# Mutating a minibinder against a Mycolicibacterium SCP2 domain

The target was an SCP2 domain-containing protein from Mycolicibacterium. Its site was a largely hydrophobic, methionine-rich surface, formed mostly by helices with adjoining loops and strands.

Target sequence: MFNSPAEVETTQAEFLKELLREEAVAAKIRDANVSFVLSYSDPTCSIHVDCVPSPAVVSFSSGEQSGDVELKMSAENGHLMWLGELNMMGAMARRKIKVKGNAAKMMGLLPMMSMATPRYREFCQQRGMAV

Starting design, a 75-residue minibinder: SAKAALNNLMFFMSLFAALAVQEGMDPKEVKDFMRKLLPAAEELADDDDDDDVEKVLQKMIKKFRKFMKKYEKSQ

Modelled complex:
């Protein structure tokens, strides 16, 4: 589905920027004190979200980035994750998702994830992307 | 939707279990904790109201934080 880092940047990274500008979302993560990285393959790129500043800062790179929590997966699995459709048992069992970092800090991201799903679906529908 | 919310919670529970074991937590204690969370997670599957989903998620976050606080004290 994603053929270049630019496609990931203009979709998933831009979505996160829009999400984190919403006050309702910002209020839920204001005290999370966490940074996280989505380290994608196919294509190779990464999205870093620093939740420490207000507003949170989203940084896209075609290279590697580091944070308190790092998720490693394909860009397509990242897309499915935002949709709430990622098959966790299959993906973890086949080593398609790897995670590193701080367990307690990772849990602070749950409210943002729950708010992301309906918004990401709408974002994709407005752009004619697969949902 | 309630299905997407449940799937996201299951995803986070799986990530938490992996990270907790990496941090040196007893896999049996982590597994027992995950099993105790299951009834609260199943409340998401039964609810169609967005406000009820948020209440369940906050309850789950509190349980995760309490479990982590207990682990930190035992070290």

The binder lay against the site with its first and third helices. Helix 1 presented a row of phenylalanines and leucines flanked by polar residues, while helix 3 touched the target's Lys28 and the stretch from Ala104 to Pro111.

All structures and outcomes here came from computational prediction, with no assay behind them. Each mutant was built from and compared with the best design so far, called the working design.

## Mutant 1: F12Y

The binder's Phe12, in helix 1, packed against the target's Met106, Met107, Leu109, Leu110 and Met113. F12Y was predicted to destabilize the complex. Tyrosine kept only Leu110 and Met113, and hydrogen-bonded to the Met113 backbone. That bond probably did not repay the cost of putting a hydroxyl among nonpolar side chains.

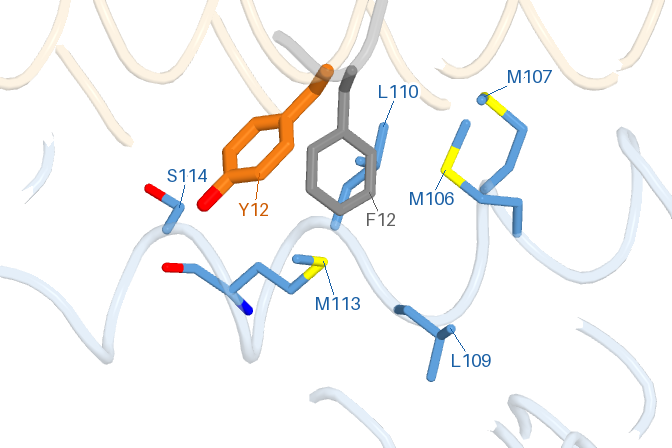
F12Y with the target's Met106, Met107, Leu110 and Met113, showing the old side chain in gray, the new one in orange and target residues in blue. These views use one predicted model apiece and draw its polar contacts as dashes; only those that persist from model to model count as bonds in the text.

## Mutant 2: D50E and E54Q

In binder helix 3, Asp50 had no lasting target contact, and Glu54 formed a salt bridge with the target's Lys28. Together, D50E and E54Q were predicted to stabilize the complex, and this became the working design.

Glu50 reached the target's Met115 and formed a salt bridge with Arg119. Gln54 lay against the target's Lys28, Pro111 and Met115 and hydrogen-bonded to the Pro111 backbone. Glutamate's extra reach and glutamine's ability to donate a hydrogen bond could both have helped.

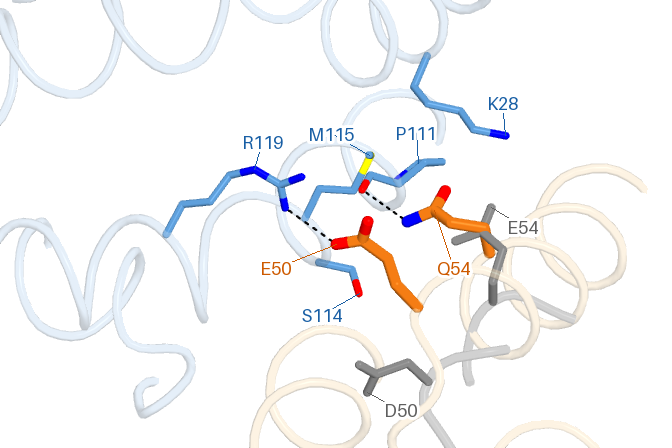
D50E and E54Q with the target's Lys28, Pro111, Met115 and Arg119.

## Mutant 3: N7Q and V53Y

The binder's Asn7, in helix 1, hydrogen-bonded to the backbone of the target's loop residue Gly84, while binder Val53, in helix 3, grazed target Ser114. The predicted effect of N7Q with V53Y was destabilizing. Tyr53 packed on Ser114, but Gln7 only brushed the loop, and the binder's Gln54 lost its backbone bond. The longer amide may have fitted poorly, or the tyrosine may have disturbed helix 3.

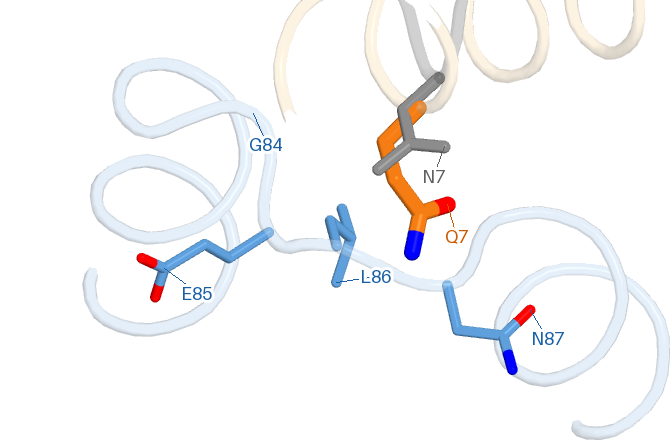
N7Q beside the target loop from Gly84 to Asn87.

## Mutant 4: L19W and F64M

The binder's Leu19, in helix 1, rested on the target's Val99, Lys100, Ala103 and Met106, and binder Phe64, in helix 3, on target Met107. L19W with F64M was predicted to destabilize the complex. Met64 retained Met107, but Trp19 moved to the target's Asn102 and Ala104, hydrogen-bonding to the former. Leaving Val99 uncovered may have been costly, though the mutations were not separated.

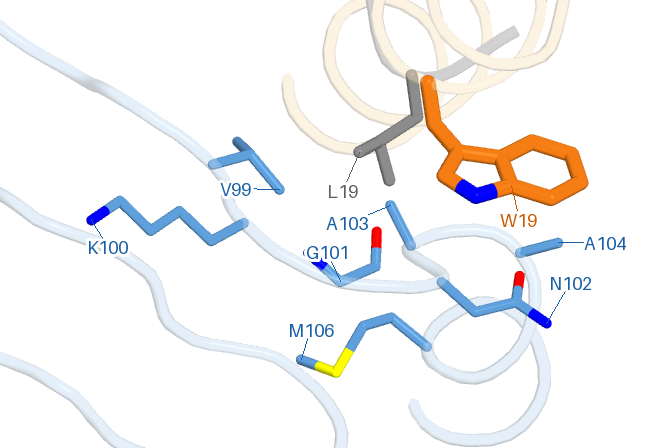
L19W with the target's Val99, Asn102, Ala104 and Met106.

## Mutant 5: L19F

L19F alone replaced the binder leucine that touched the target's Val99, Lys100, Ala103 and Met106. The prediction was a large destabilization of the complex. Phe19 kept Val99 and Ala103 but lost the others, suggesting that a flat ring covered this patch less well than a branched side chain.

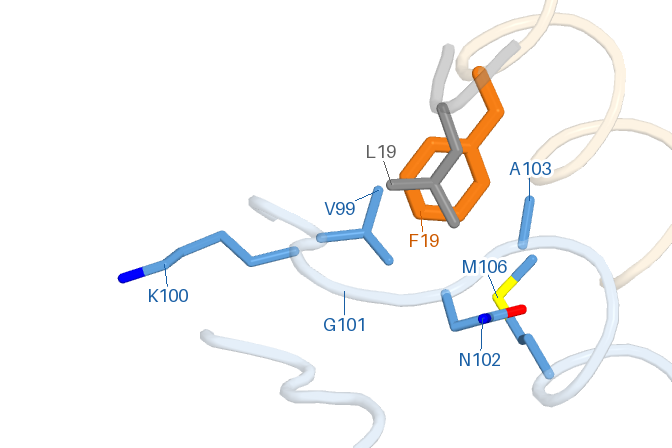
L19F with the target's Val99, Lys100, Ala103 and Met106.

## Mutant 6: N7S and E50D

N7S shortened the binder residue bonded to the target's Gly84 backbone, and E50D shortened the one touching target Met115 and Arg119. The pair was predicted to destabilize the complex. Ser7 preserved the backbone bond, whereas Asp50 made no persistent contact. Aspartate was probably too short for the salt bridge, although a cost from serine could not be excluded.

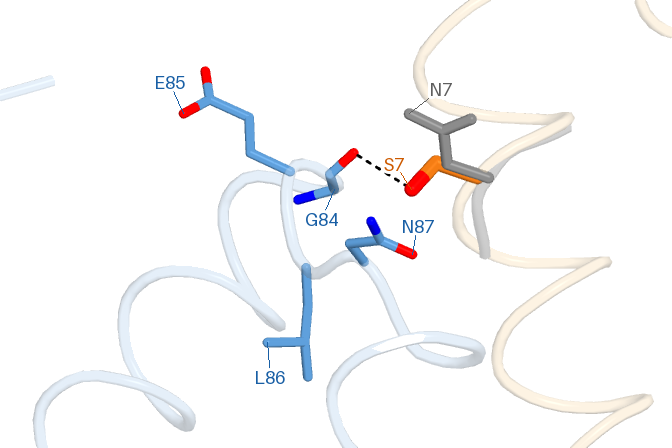
N7S beside the target's Gly84, Glu85, Leu86 and Asn87.

## Mutant 7: L19Y and Q58D

The binder's Leu19 covered the target patch around Val99 and Met106, while binder Gln58, in helix 3, only skimmed target Pro111. L19Y with Q58D was predicted to destabilize the complex strongly. The binder shifted, placing Tyr19 on the target's Gly101, Asn102 and Ala103 and pairing Asp58 with target Lys28. Binder Phe12 lost the target's Met106 and Met107, so the new salt bridge apparently could not offset the disrupted packing.

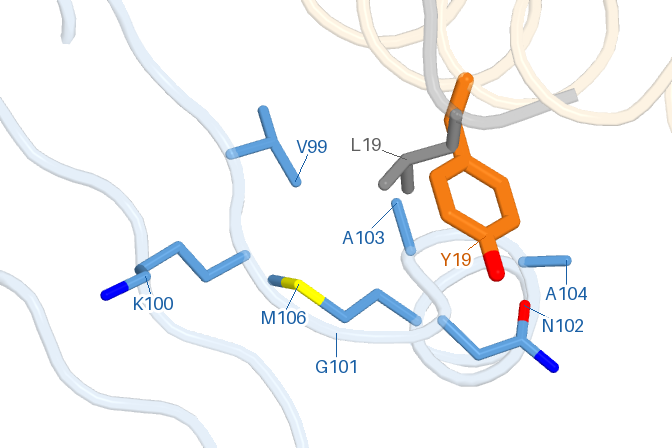
L19Y with the target's Val99, Gly101, Asn102 and Ala103.

## Mutant 8: M10R

The binder's Met10, in helix 1, made only glancing contact with the target's Met88. M10R left the predicted stability essentially unchanged and was not carried forward. Arg10 found no regular partner, consistent with a peripheral position where a charge could face solvent.

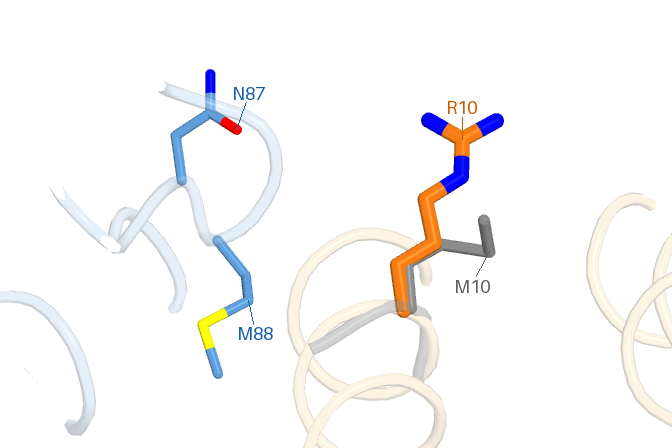
M10R near the target's Asn87 and Met88.

## Mutant 9: A18I and L19F

The binder's Ala18, in helix 1, had no sustained target contact, while neighboring Leu19 lay on the target's Val99, Lys100, Ala103 and Met106. A18I with L19F was predicted to stabilize the complex and became the working design.

Ile18 packed against the target's Met92 and Val99, and Phe19 moved to Asn102 and Ala104. This mutant differed from mutant 5 only by A18I, so isoleucine accounted for the reversal. It probably took over the covering of Val99 and let the ring settle elsewhere. Ile18 was never tested alongside Leu19.

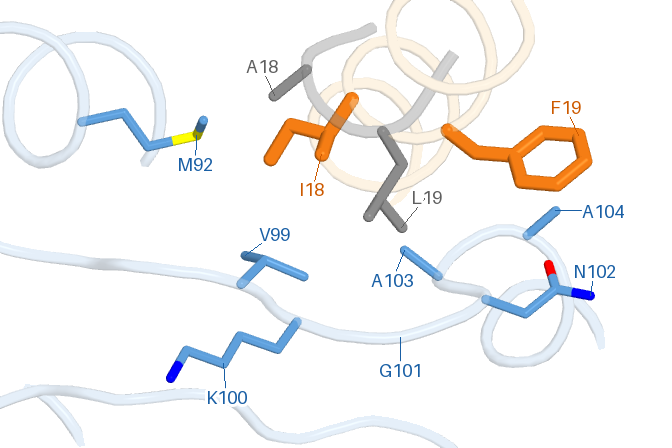
A18I and L19F with the target's Met92, Val99, Asn102 and Ala104.

## Mutant 10: L15N and F19V

In binder helix 1, Leu15 sat against the target's Met88, Val99 and Met106, and Phe19 against Asn102 and Ala104. A large predicted destabilization followed L15N with F19V. Asn15 lost Met88, Val19 lay along the target from Val99 to Ala103, and binder Ile18 lost target Met92. A polar amide in a hydrophobic patch was a plausible cause, though the smaller residue at 19 may have contributed.

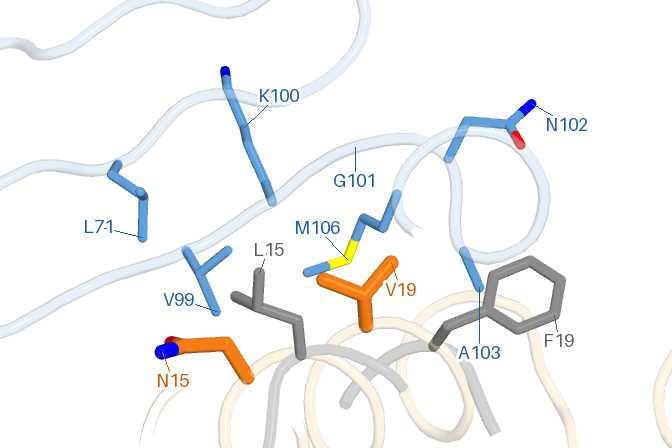
L15N and F19V with the target's Leu71, Val99, Ala103 and Met106.

## Mutant 11: F12Y

F12Y was applied to the updated working design, whose Phe12 still nestled among the target's Met106, Met107, Leu109, Leu110 and Met113. It was predicted to destabilize the complex severely. No reliable binding arrangement emerged, so there were no contacts to explain why the penalty exceeded that in mutant 1.

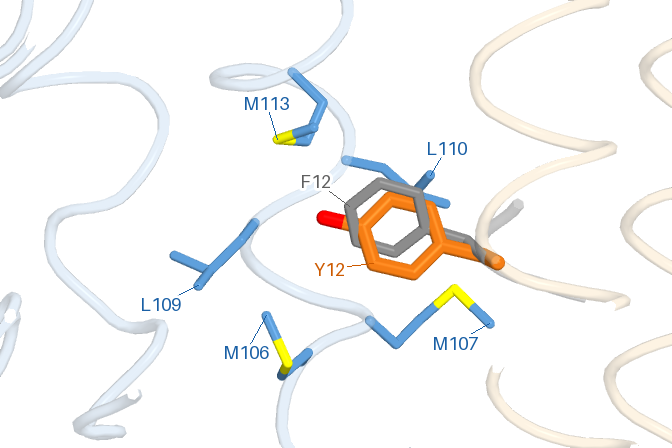
F12Y with the target's Met106, Met107, Leu109, Leu110 and Met113.

## Mutant 12: F11V and E50D

The binder's Phe11, in helix 1, packed on the target's Met81, Leu86 and Met88, while binder Glu50 engaged target Met115 and Arg119. F11V with E50D was strongly destabilizing in the prediction, and the binder could not be placed with confidence. Shortening both side chains may have removed support from separate parts of the site at once.

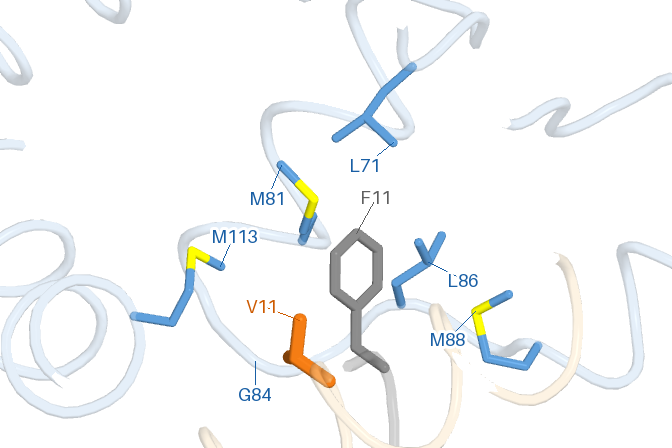
F11V with the target's Met81, Leu86 and Met88.

## Mutant 13: S14L and F64I

The binder's Ser14, in helix 1, touched the target's Met88, and binder Phe64 lay on target Ala104 and Met107. S14L with F64I was predicted to destabilize the complex greatly. The binder's position was too uncertain to read contacts. Leucine may have crowded Met88, or isoleucine may have been a poor substitute for the ring.

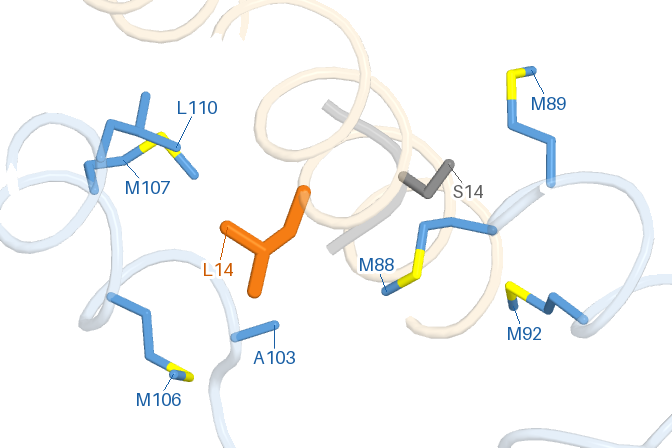
S14L with the target's Met88, Met89 and Met92.

## Mutant 14: M25V

Met25 lay in a binder loop and made no consistent target contact. M25V was predicted to destabilize the complex. Val25 also stayed clear of the target, yet binder Phe12 slipped off the target's Met106 and Met107. An indirect effect on helix packing was possible, but local contacts offered no explanation.

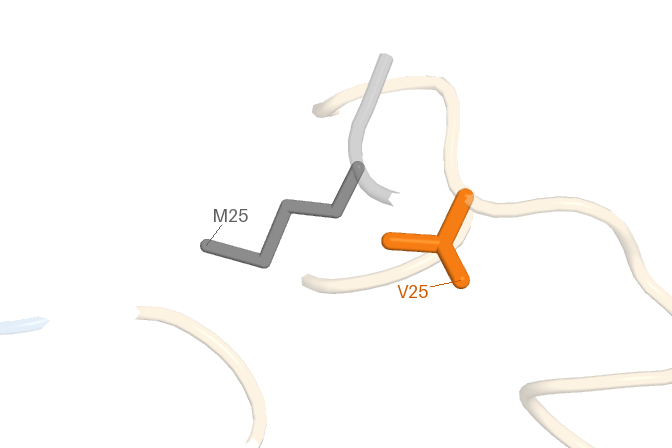
M25V, with no target residue near enough to be drawn.

## Mutant 15: F12Y and L57H

The binder's Phe12 occupied the target surface from Met106 to Met113, sharing Leu110 with Leu57 of binder helix 3. For F12Y with L57H, the predicted destabilization was large, and no dependable model of the complex resulted. Both mutations brought polar groups toward Leu110, but F12Y had done similar damage alone, so histidine's effect remained unknown.

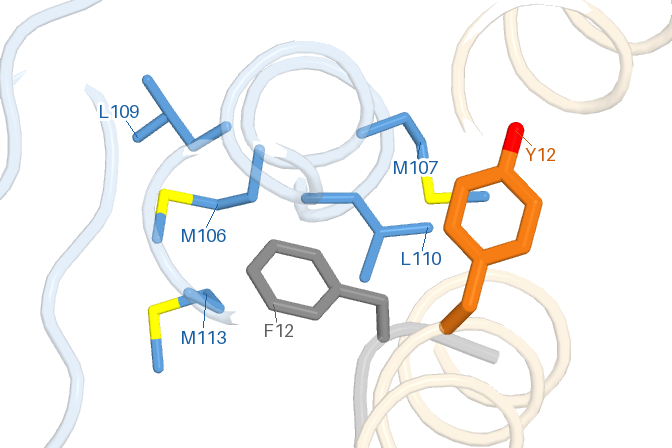
F12Y with the target's Met106, Leu110 and Met113.

## Mutant 16: I61L

The binder's Ile61, in helix 3, packed on the target's Pro111. I61L was predicted to stabilize the complex and was adopted as the working design. Leu61 kept Pro111 and also reached target Met107, as did binder Met60, while binder Phe64 gave up target Ala104. Leucine branches farther from the backbone and suits helices better than isoleucine, which probably improved the fit around Met107.

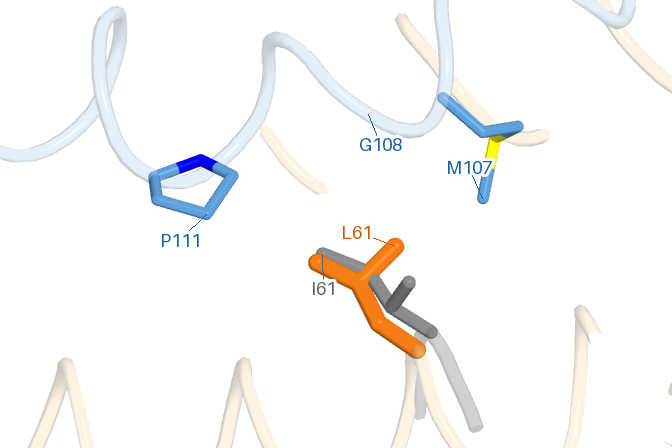
I61L with the target's Met107, Gly108 and Pro111.

## Mutant 17: F12Y

With Leu61 in place, F12Y again replaced the binder ring lying among the target's Met106, Met107, Leu109, Leu110 and Met113. The complex was predicted to be much less stable. Tyr12 kept all these partners, although binder Met60 lost target Met107. The ring's contacts did not explain so large a loss, but burying a hydroxyl without a hydrogen bond could have been costly.

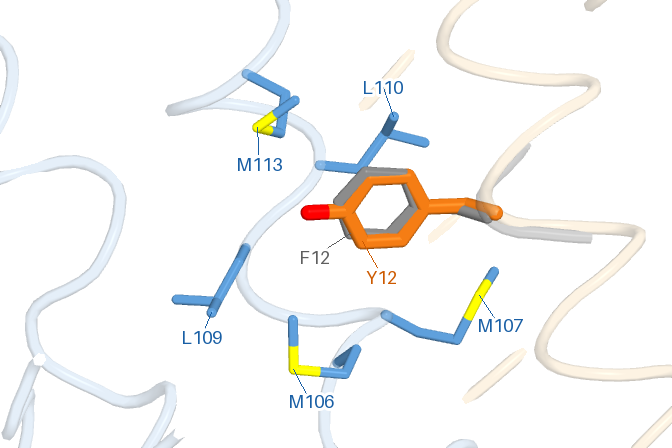
F12Y among the target's Met106, Met107, Leu109, Leu110 and Met113.

## Mutant 18: F12Y and M25V

The binder's Phe12 packed on the target from Met106 to Met113, while binder Met25 remained off the interface. Combining F12Y and M25V was predicted to destabilize the complex sharply. Val25 made no stable contact. Tyr12 hydrogen-bonded to the backbones of the target's Met106 and Leu110 but lost Met107 and Leu109, and binder Asn7 and Phe11 lost target Leu86. Satisfying the hydroxyl seemed to come at the expense of packing.

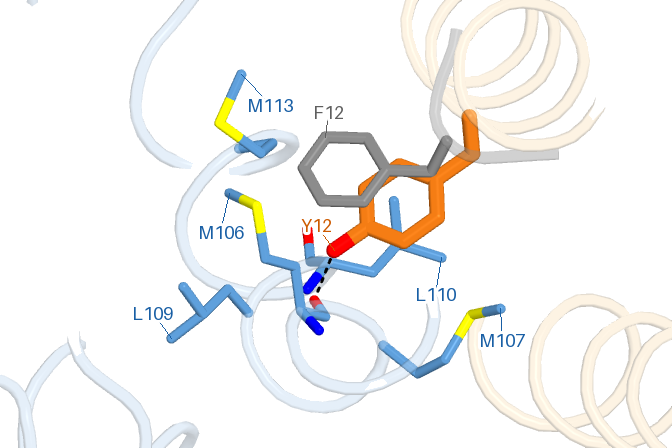
F12Y with the target's Met106, Leu110 and Met113.

## Mutant 19: L61I and K69A

In binder helix 3, Leu61 touched the target's Met107 and Pro111, whereas Lys69 had no regular target partner. L61I with K69A was predicted to destabilize the complex substantially. Ala69 stayed off the target, Ile61 retained only Pro111, and binder Met60 lost Met107. This undid the packing gained in mutant 16, a likely cause, though K69A may have added to the loss.

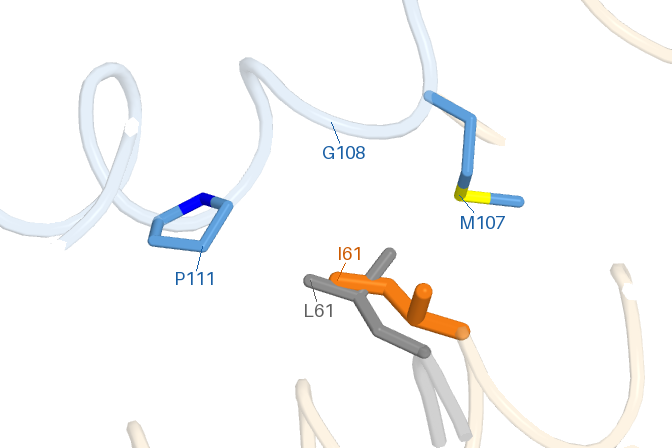
L61I with the target's Met107, Gly108 and Pro111.

## The final design

The best design was mutant 16, carrying A18I, L19F, D50E, E54Q and I61L. Its complex was predicted to be far more stable than the starting one, with a confidently modelled interface.

Final sequence: SAKAALNNLMFFMSLFAIFAVQEGMDPKEVKDFMRKLLPAAEELADDDDEDDVQKVLQKMLKKFRKFMKKYEKSQ

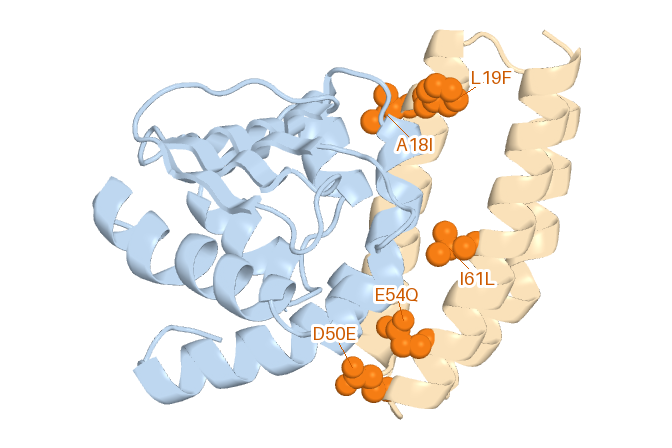
The final complex, with the target in pale blue, the binder in pale orange and side chains that differ from the start as orange spheres.

## What this target wanted from a binder

The predictions favored a nonpolar face on binder helix 1. Phe11 covered the target's Met81, Leu86 and Met88, Phe12 the surface from Met106 to Met113, and Leu15 the patch of Met88, Val99 and Met106. The evidence was firmest for Phe12, since positions 11 and 15 were changed only in pairs. Ile18 extended this face to the target's Met92 and Val99, and an aromatic residue at 19 fared well only beside it.

On binder helix 3, the predictions favored leucine at 61, which with Leu57, Met60 and Phe64 covered the target's Met107, Leu110 and Pro111. Polar residues with the right reach lined the edges: binder Asn7 at the target's Gly84 loop, Asn8 at Thr117, Glu50 at Arg119 and Gln54 at the Pro111 backbone.

Above all, the predictions argued against tyrosine at binder position 12, even when it gained hydrogen bonds. They also disfavored valine at 25 and, less conclusively, a polar residue at 15, shorter side chains at 11 or 50, and more bulk at 14.